# Nanobody recognition of the ribonuclease VapC

Target, bacterial ribonuclease VapC: MILVDSRGWIEYLAGRPKAGRFASYIEGREPLLVCAIEIYEVYKVIRRDISEERAVEAVSALRRATIAPVDEPLALEAADLSLTHGLAMADSLVYATARRFRAKLVTGDADFEGLAAPSSSADPRRTPHGGQSKRGALYG

Starting nanobody, numbered sequentially along the chain: EVQLVESGGGLVQAGESLRLSCAASGSISGFNTVGWYRQPPGKQREGVAAIFMFGGKYYAESVKGRFAISKANAKNTVYLQMNSLRPEDTAVYYCKVSRDLRTYWGQGTQVTVSS

Structure prediction before any mutation:
């Protein structure tokens, strides 16, 4: 199960330089997980910076993933992770969601990715486009 | 469901051009990504070009500067302009679209470039 953070979704939708890396996960065969706070962040950023029409389209795309709600246990876990790791609220909710569902967290933020993927199966080196060195992590 | 039909493939000489077309059932303005992949003989399918939801484009290094992807939303069609073709561009070319995070593939069109 794959969880792409809000910045990764925006990179993908806009076709920015790292879009191919995020596309390999988003358009891959593994089930997608989205934290409800990511819907808030993606909608708000795109509505502010582009248009409401584009923001609605982006949210429509995210709805095809499994949407994880922010409930009280998750909120408490996220608060603890925020204090422990110095994470902003949204990042802590995303990280807590990835932990609850044992999802692979995919992000462009090296510090945030390091927290989510320290397991023995994780590649200690990055691919040229992110935290996977395996051939399936790259677009194309 | 989305149906995709490719056309415009064929046999050409090295250095010539071809334009591939992909007609989609329904509006392509609602797709997350539209793109082209190819499968060379005896090799795995590889990405060639894509247009992302907000208009950003991707090209594989092997085709950059020679190929151009475009779309015509009014015609529900994606194009691949292939210039300065080389024998190594010989492949079955597939149209791919992503809609609501689901991937749809066309049937493929053969492109053969002779030396």
């Amino acid at each position: 199960m794959i969880l792409v953070d809000s910045r990764g979704w925006i990179e993908y939708l806009a076709g920015r330089p790292k879009a191919g890396r995020f596309a390999s996960y988003i358009e891959g065969r593994e089930p997608l997980l989205v934290c409800a706070i990511e819907i808030y962040e993606v909608y708000k950023v795109i509505r502010r910076d582009i248009s409401e029409e584009r923001a609605v389209e982006a949210v429509s795309a995210l709805r095809r993933a499994t949407i994880a709600p922010v409930d009280e246990p998750l909120a408490l876990e996220a608060a603890d992770l925020s204090l422990t790791h110095g994470l902003a609220m949204a990042d802590s909710l995303v990280y807590a969601t990835a932990r609850r569902f044992r999802a692979k967290l995919v992000t462009g933020d090296a510090d945030f990715e390091g927290l989510a993927a320290p397991s023995s199966s994780a590649d200690p080196r990055r691919t040229p486009h992110g935290g996977q060195s395996k051939r399936g992590a790259l677009y194309g | 469901e989305v149906q995709l039909v490719e056309s415009g493939g064929g046999l050409v000489q090295a250095g010539e051009s071809l334009r591939l077309s992909c007609a989609a059932s329904g509006s392509i303005s609602g797709f997350n990504t539209v793109g082209w992949y190819r499968q060379p003989p005896g090799k795995q399918r590889e990405g060639v070009a894509a247009i992302f939801m907000f208009g950003g484009k991707y090209y594989a290094e092997s085709v950059k500067g020679r190929f151009a992807i475009s779309k015509a939303n009014a015609k529900n069609t994606v194009y691949l302009q292939m210039n300065s073709l080389r024998p190594e561009d010989t492949a079955v070319y597939y149209c791919k679209v992503s809609r609501d995070l689901r991937t749809y593939w066309g049937q493929g069109t053969q492109v053969t470039v002779s030396s």

Every structure and every effect on binding described here was predicted by computation, and none was measured.

## The CDR2 and CDR3 contacts

The first candidate combined Y to T at position 58 with D to N at position 100, and it ranked far higher than the starting nanobody. In CDR2, Y58 had made no steady contact, while T58 grazed the target's G15 and R16. In CDR3, D100 had rested against the target's R64; the neutral amide of N100 kept that packing and added a hydrogen bond. Neither substitution was tested alone, and both entered the working design.

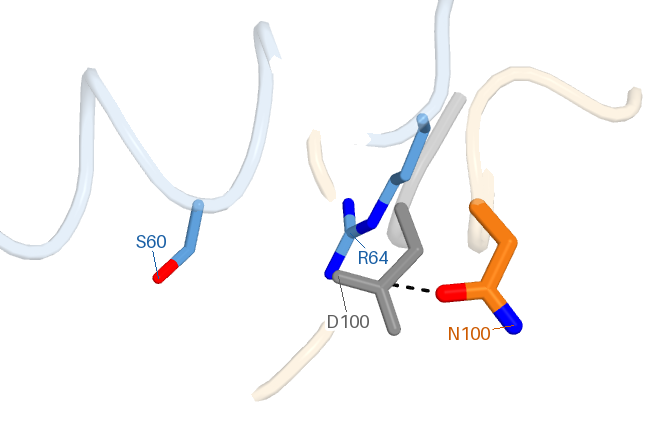
D to N at position 100 beside the target's S60 and R64, with the old side chain gray, the new one orange and target residues blue. These views use one predicted model apiece and draw its polar contacts as dashes; the text counts only contacts that most of the models share.

F to Y at position 54, together with N to K at position 100, brought a large predicted loss. No reliable pose emerged. F54 had lain among the target's L13, A14, I46, I50 and R54, with a backbone hydrogen bond to L13. Tyrosine may have pushed a hydroxyl into this mostly nonpolar patch, or lysine may have been repelled by the target's R64.

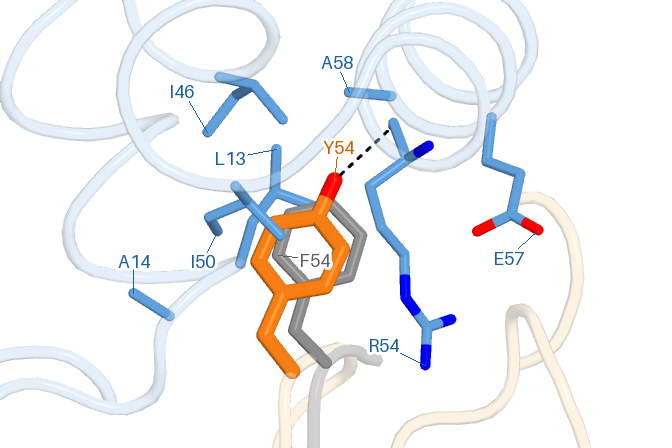
F to Y at position 54, with the target's L13, A14, I46, I50 and R54.

With G to N at position 56, the design ranked far lower. Glycine had only brushed the target's loop at A14 and G15, whereas asparagine packed against both residues, and binder M53 and L101 gained contacts too. The added packing did not explain the loss. Possibly this part of CDR2 depended on glycine's small size or backbone freedom.

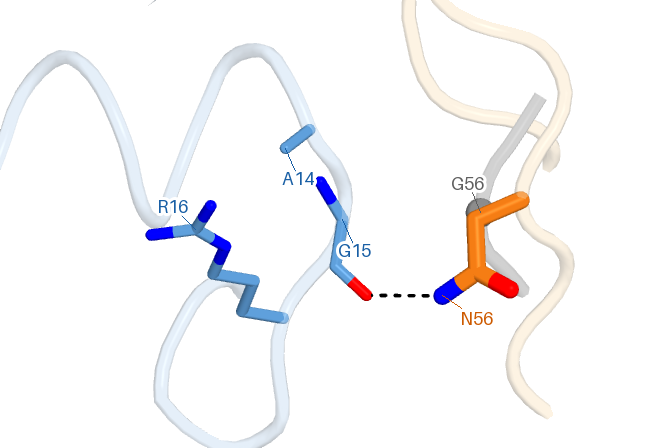
G to N at position 56, beside the target's A14, G15 and R16.

L to Y at position 101 left the ranking essentially unchanged. Leucine had packed against the target's I26 and R64. Tyrosine kept both, reached W9 and A61, and formed a hydrogen bond to the A61 backbone. The site evidently had room for a ring, but the extra contacts brought no predicted advantage, and the working design kept leucine.

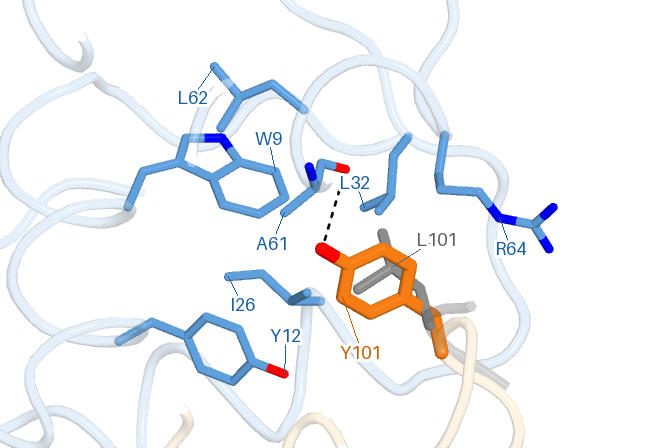
L to Y at position 101, with the target's W9, I26, A61 and R64.

The next candidate carried F to V at position 52, G to R at position 56 and S to T at position 98, and the result was a large predicted loss. The complex could not be modelled with confidence. F52 had covered the target's Y12, G15 and A19, a surface that valine may have been too short to span. Arginine also put a long, charged chain near the target's R16, and threonine added a branch beside E27, so the cause remained open.

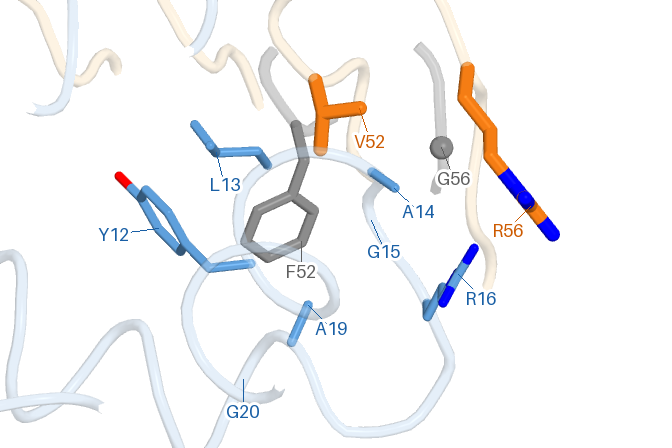
F to V at position 52 and G to R at position 56, with target residues including Y12, G15, R16 and A19.

On its own, F to W at position 54 ranked far lower. It yielded no dependable pose. Tryptophan is hydrophobic like phenylalanine, but its larger double ring probably fitted less well among the target's L13, A14, I46 and I50.

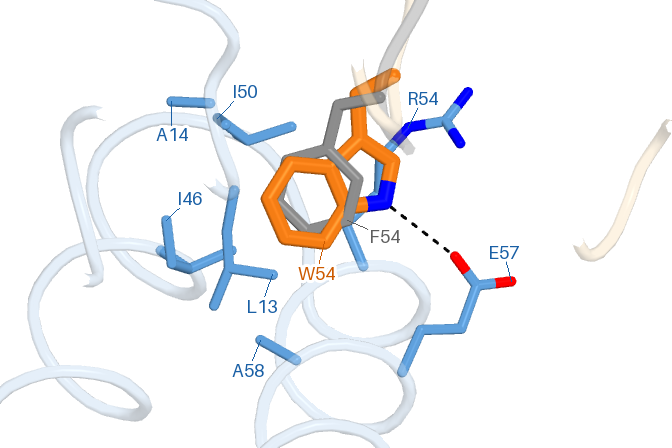
F to W at position 54, with the target's L13, A14, I46, I50 and R54.

## The surface around the target's E27 and Y12

A predicted loss followed T to F at position 103 in CDR3. Threonine had formed a hydrogen bond to the backbone of the target's E27, while phenylalanine could only pack against that residue. Binder Y37, F52 and M53 gained contacts, but S98 lost its packing on E27 and N100 its bond to R64. The ring seemed to have shifted the interface at the expense of useful polar contacts.

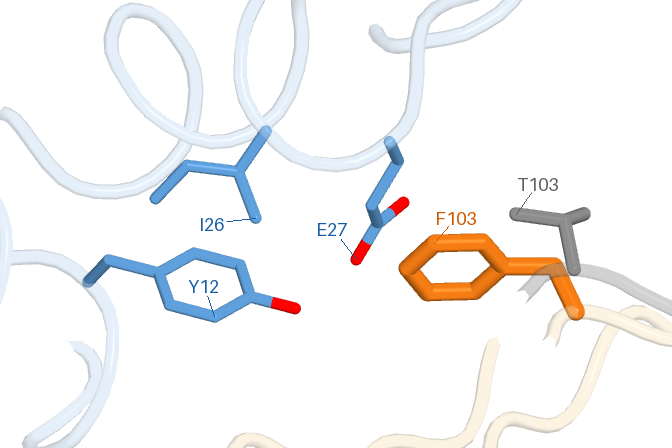
T to F at position 103 near the target's Y12, I26 and E27, with the old binder laid onto the new pose.

Pairing F to Y at position 52 with F to R at position 54 gave a candidate that ranked far lower. Its placement on the target was uncertain. The first substitution kept a ring for the surface at Y12, G15 and A19. The second introduced a positive charge into a largely hydrophobic site beside the target's own R54, making it the likelier cause on chemical grounds.

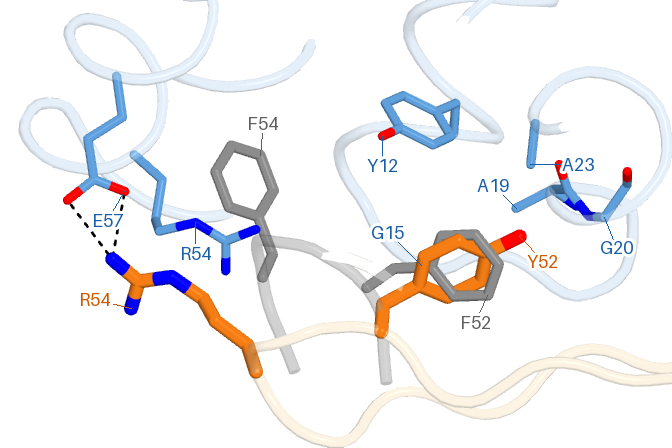
F to Y at position 52 and F to R at position 54, with the target's Y12, G15, A19 and R54.

T to Y at position 33, G to Y at position 56 and L to V at position 101 together produced a large predicted loss. No convincing complex was found. The candidate had removed the CDR1 threonine that hydrogen-bonded to the target's E27, put a ring where glycine had skirted A14 and G15, and shortened the side chain that met I26 and R64. Any of these could have contributed.

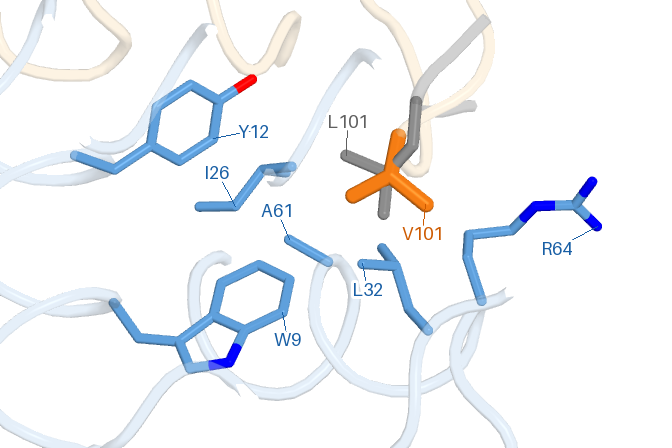
L to V at position 101, with the target's W9, I26, A61 and R64.

N to L at position 32, F to Y at position 52 and F to L at position 54 together gave a predicted gain. In CDR1, N32 had scarcely reached the target's Y12 and A61, but leucine packed against both, plausibly a better match for a ring and a methyl group. Y52 and L54 preserved the contacts of the phenylalanines they replaced.

Elsewhere, binder G56 gained a backbone hydrogen bond to the target's A14, M53 reached A58 and L101 reached A65, although N100 lost its bond to R64. The credit could not be divided, and all three substitutions joined the working design.

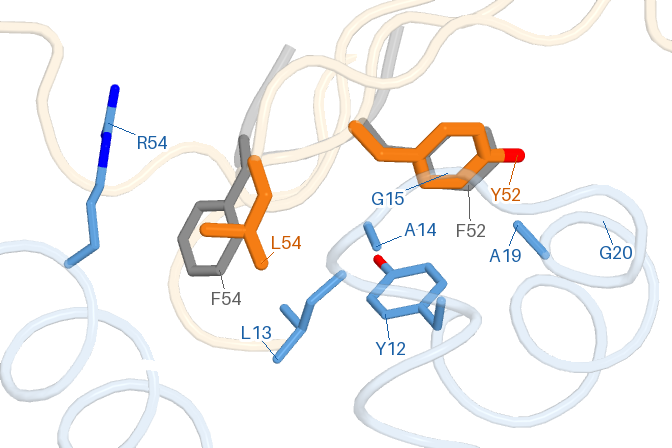
F to L at position 54 and F to Y at position 52, with the target's Y12, L13, A14, G15, A19 and R54.

The candidate with S to N at position 98 ranked higher. Serine had both packed against the target's E27 and hydrogen-bonded to it in the working design. Asparagine retained only the packing, and binder L54 lost touch with the target's I50. These contacts did not account for the predicted gain, but N98 was carried forward.

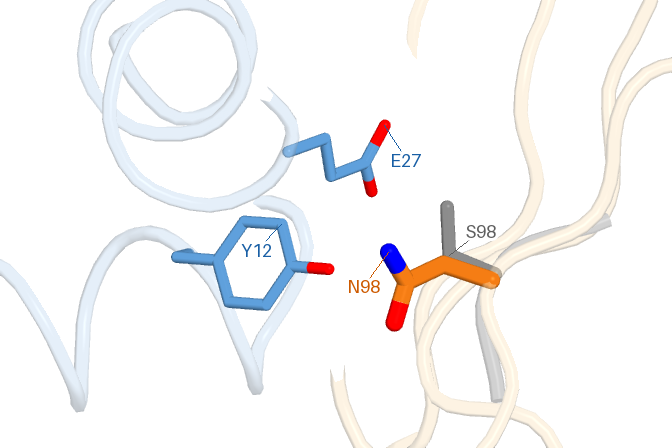
S to N at position 98, beside the target's Y12 and E27.

## The CDR2 backbone along the target's L13 to G15

A large predicted loss came from combining M to W at position 53, L to I at position 54 and G to V at position 56. The original residues had made backbone-to-backbone hydrogen bonds, M53 and L54 with the target's L13 and G56 with A14. All of these disappeared, as did the backbone bond from M53 to the target's R54. The new side chains still packed against the target, and binder T33 and N100 gained hydrogen bonds. The bulky or branched replacements had probably pulled the CDR2 backbone out of alignment.

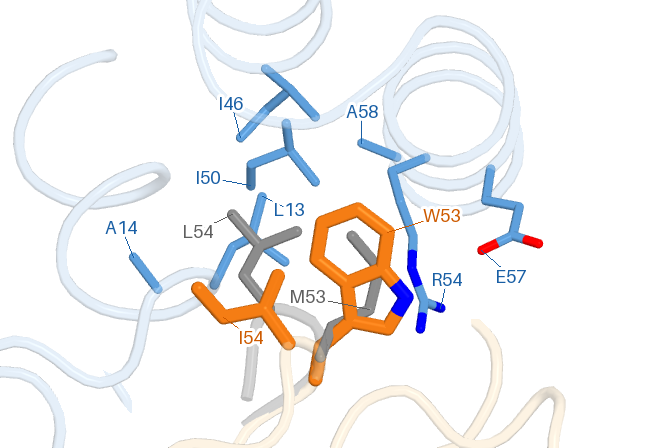
M to W at position 53 and L to I at position 54, with the target's L13, A14, I46, I50, R54 and A58.

G to N at position 56, now made in the updated working design, ranked lower. Asparagine packed on the target's G15 and hydrogen-bonded to its backbone, but glycine's bond to A14 was lost, along with that from binder M53 to the target's R54. As in the earlier test, adding a side chain appeared to cost more than its contacts returned.

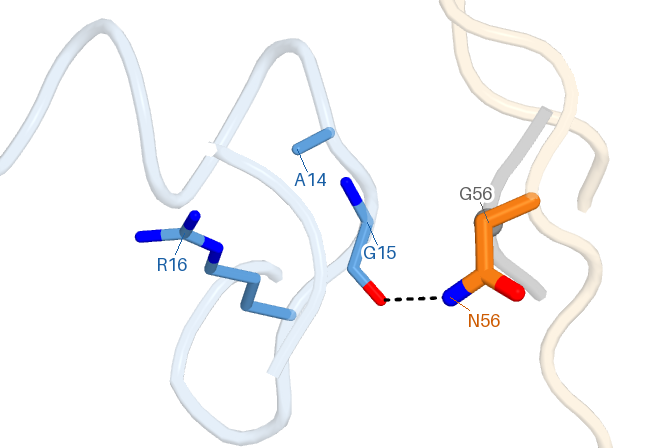
G to N at position 56, with the target's A14, G15 and R16.

## Positions 32, 52 and 54 against the target's helices

L to Y at position 32 ranked far lower. Tyrosine kept leucine's packing on the target's Y12 and A61 and added a hydrogen bond to the A61 backbone, while binder L54 regained I50. The contacts offered no explanation, though the rigid ring may have been awkward to accommodate.

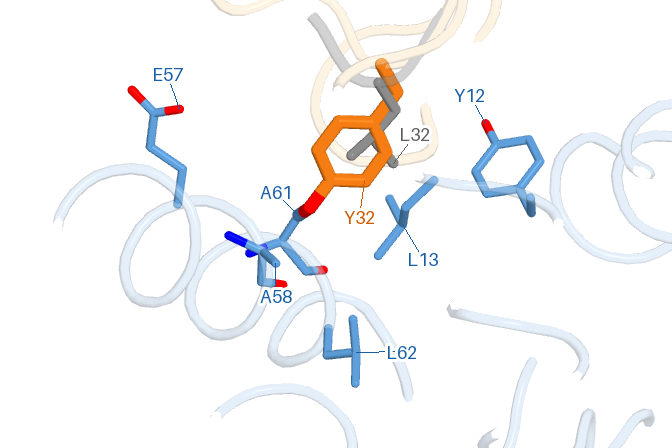
L to Y at position 32, with the target's Y12, L13, A58 and A61.

For S to R at position 29, L to V at position 32 and N to G at position 98, the outcome was a large predicted loss. Binder S29 had grazed the target's R54, but arginine found no steady partner. Valine held Y12 without reaching A61, and glycine gave up the packing on E27. N100 recovered its hydrogen bond to R64, which apparently could not offset the thinner interface.

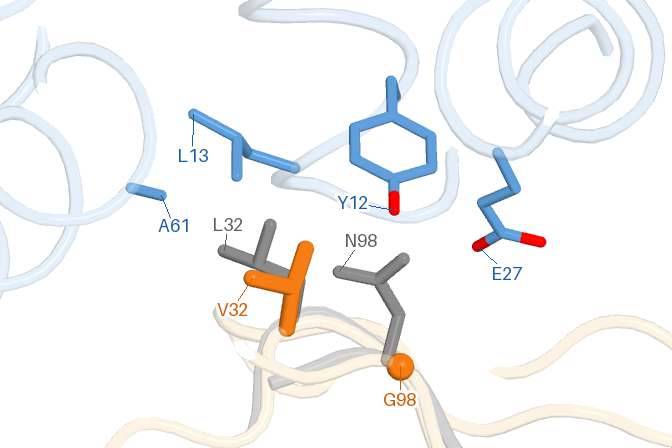
L to V at position 32 and N to G at position 98, with the target's Y12, L13, E27 and A61.

Combining L to Q at position 32 with G to N at position 56 sent the candidate far down the ranking. Glutamine packed on the target's Y12, L13 and A61, and binder N98 gained a hydrogen bond to Y12. N56 again traded the A14 bond for one to G15, and M53 lost its bond to the target's R54. Because N56 alone had cost less, the polar glutamine probably added a penalty in these nonpolar surroundings.

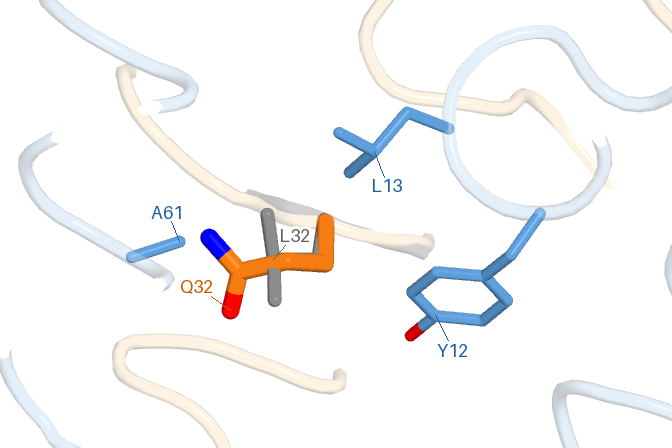
L to Q at position 32, beside the target's Y12, L13 and A61.

A candidate with L to W at position 32 and Y to D at position 52 ranked far lower. No trustworthy pose was obtained. Both original residues had packed on the target's Y12. Tryptophan may have crowded the space beside A61, while aspartate offered a short, charged group where a ring had covered G15 and A19.

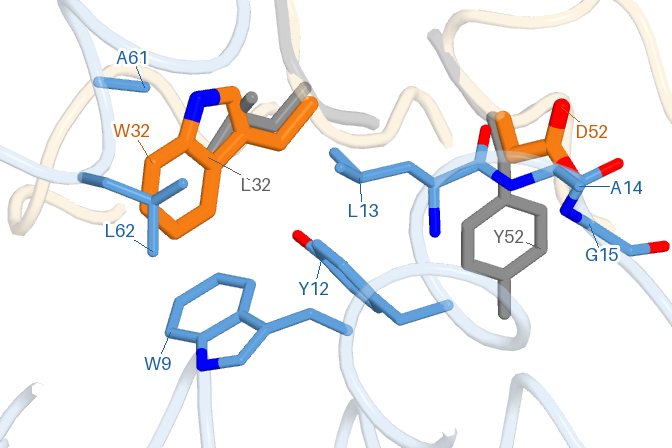
Y to D at position 52 and L to W at position 32 near the target's Y12, G15 and A61, with the variant laid onto the earlier design's pose.

L to W at position 54 gave a predicted loss. Tryptophan retained leucine's backbone bond to the target's L13 and its packing on L13, A14, I46 and R54. The neighboring binder M53, however, lost its bond to the target's R54 and its contact with A58, suggesting that the large ring was accommodated at that residue's expense.

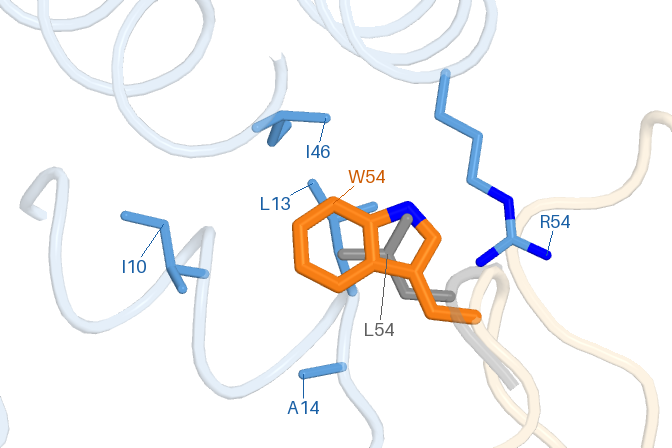
L to W at position 54, with the target's I10, L13, A14, I46 and R54.

## The whole interface

The best design overall carried L32, Y52, L54, T58, N98 and N100. It ranked far higher than the starting nanobody, and its interface was predicted with confidence.

Final nanobody: EVQLVESGGGLVQAGESLRLSCAASGSISGFLTVGWYRQPPGKQREGVAAIYMLGGKTYAESVKGRFAISKANAKNTVYLQMNSLRPEDTAVYYCKVNRNLRTYWGQGTQVTVSS

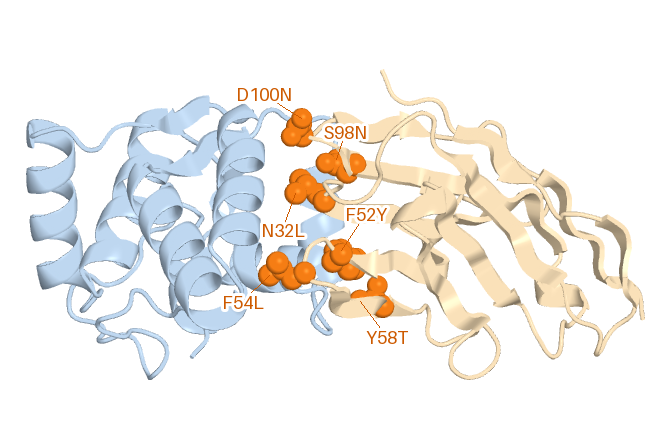
The final complex, with the target pale blue, the binder pale orange and the side chains that differ from the start as orange spheres.

The predictions favored a CDR2 whose backbone could hydrogen-bond to the target's L13 and A14. That meant keeping M53 and G56, with a medium-sized hydrophobic residue such as leucine at position 54. They also favored an aromatic ring at position 52 over the target's Y12, G15 and A19, and leucine at position 32 between Y12 and A61.

Around the target's E27, the favored design used polar residues: T33 for a hydrogen bond, K96 for a salt bridge and N98 for packing, with threonine preferred to phenylalanine at position 103. N100 lay against the target's R64, and position 101 accepted leucine or tyrosine near W9, A61 and R64.

The predictions argued against tryptophan at position 54, tyrosine at position 32 and a side chain at position 56. Charged residues at positions 52 and 54 also looked unfavorable, though they were tried only in combinations. Added contacts were a poor guide to predicted affinity, especially when they came at the cost of the CDR2 backbone bonds.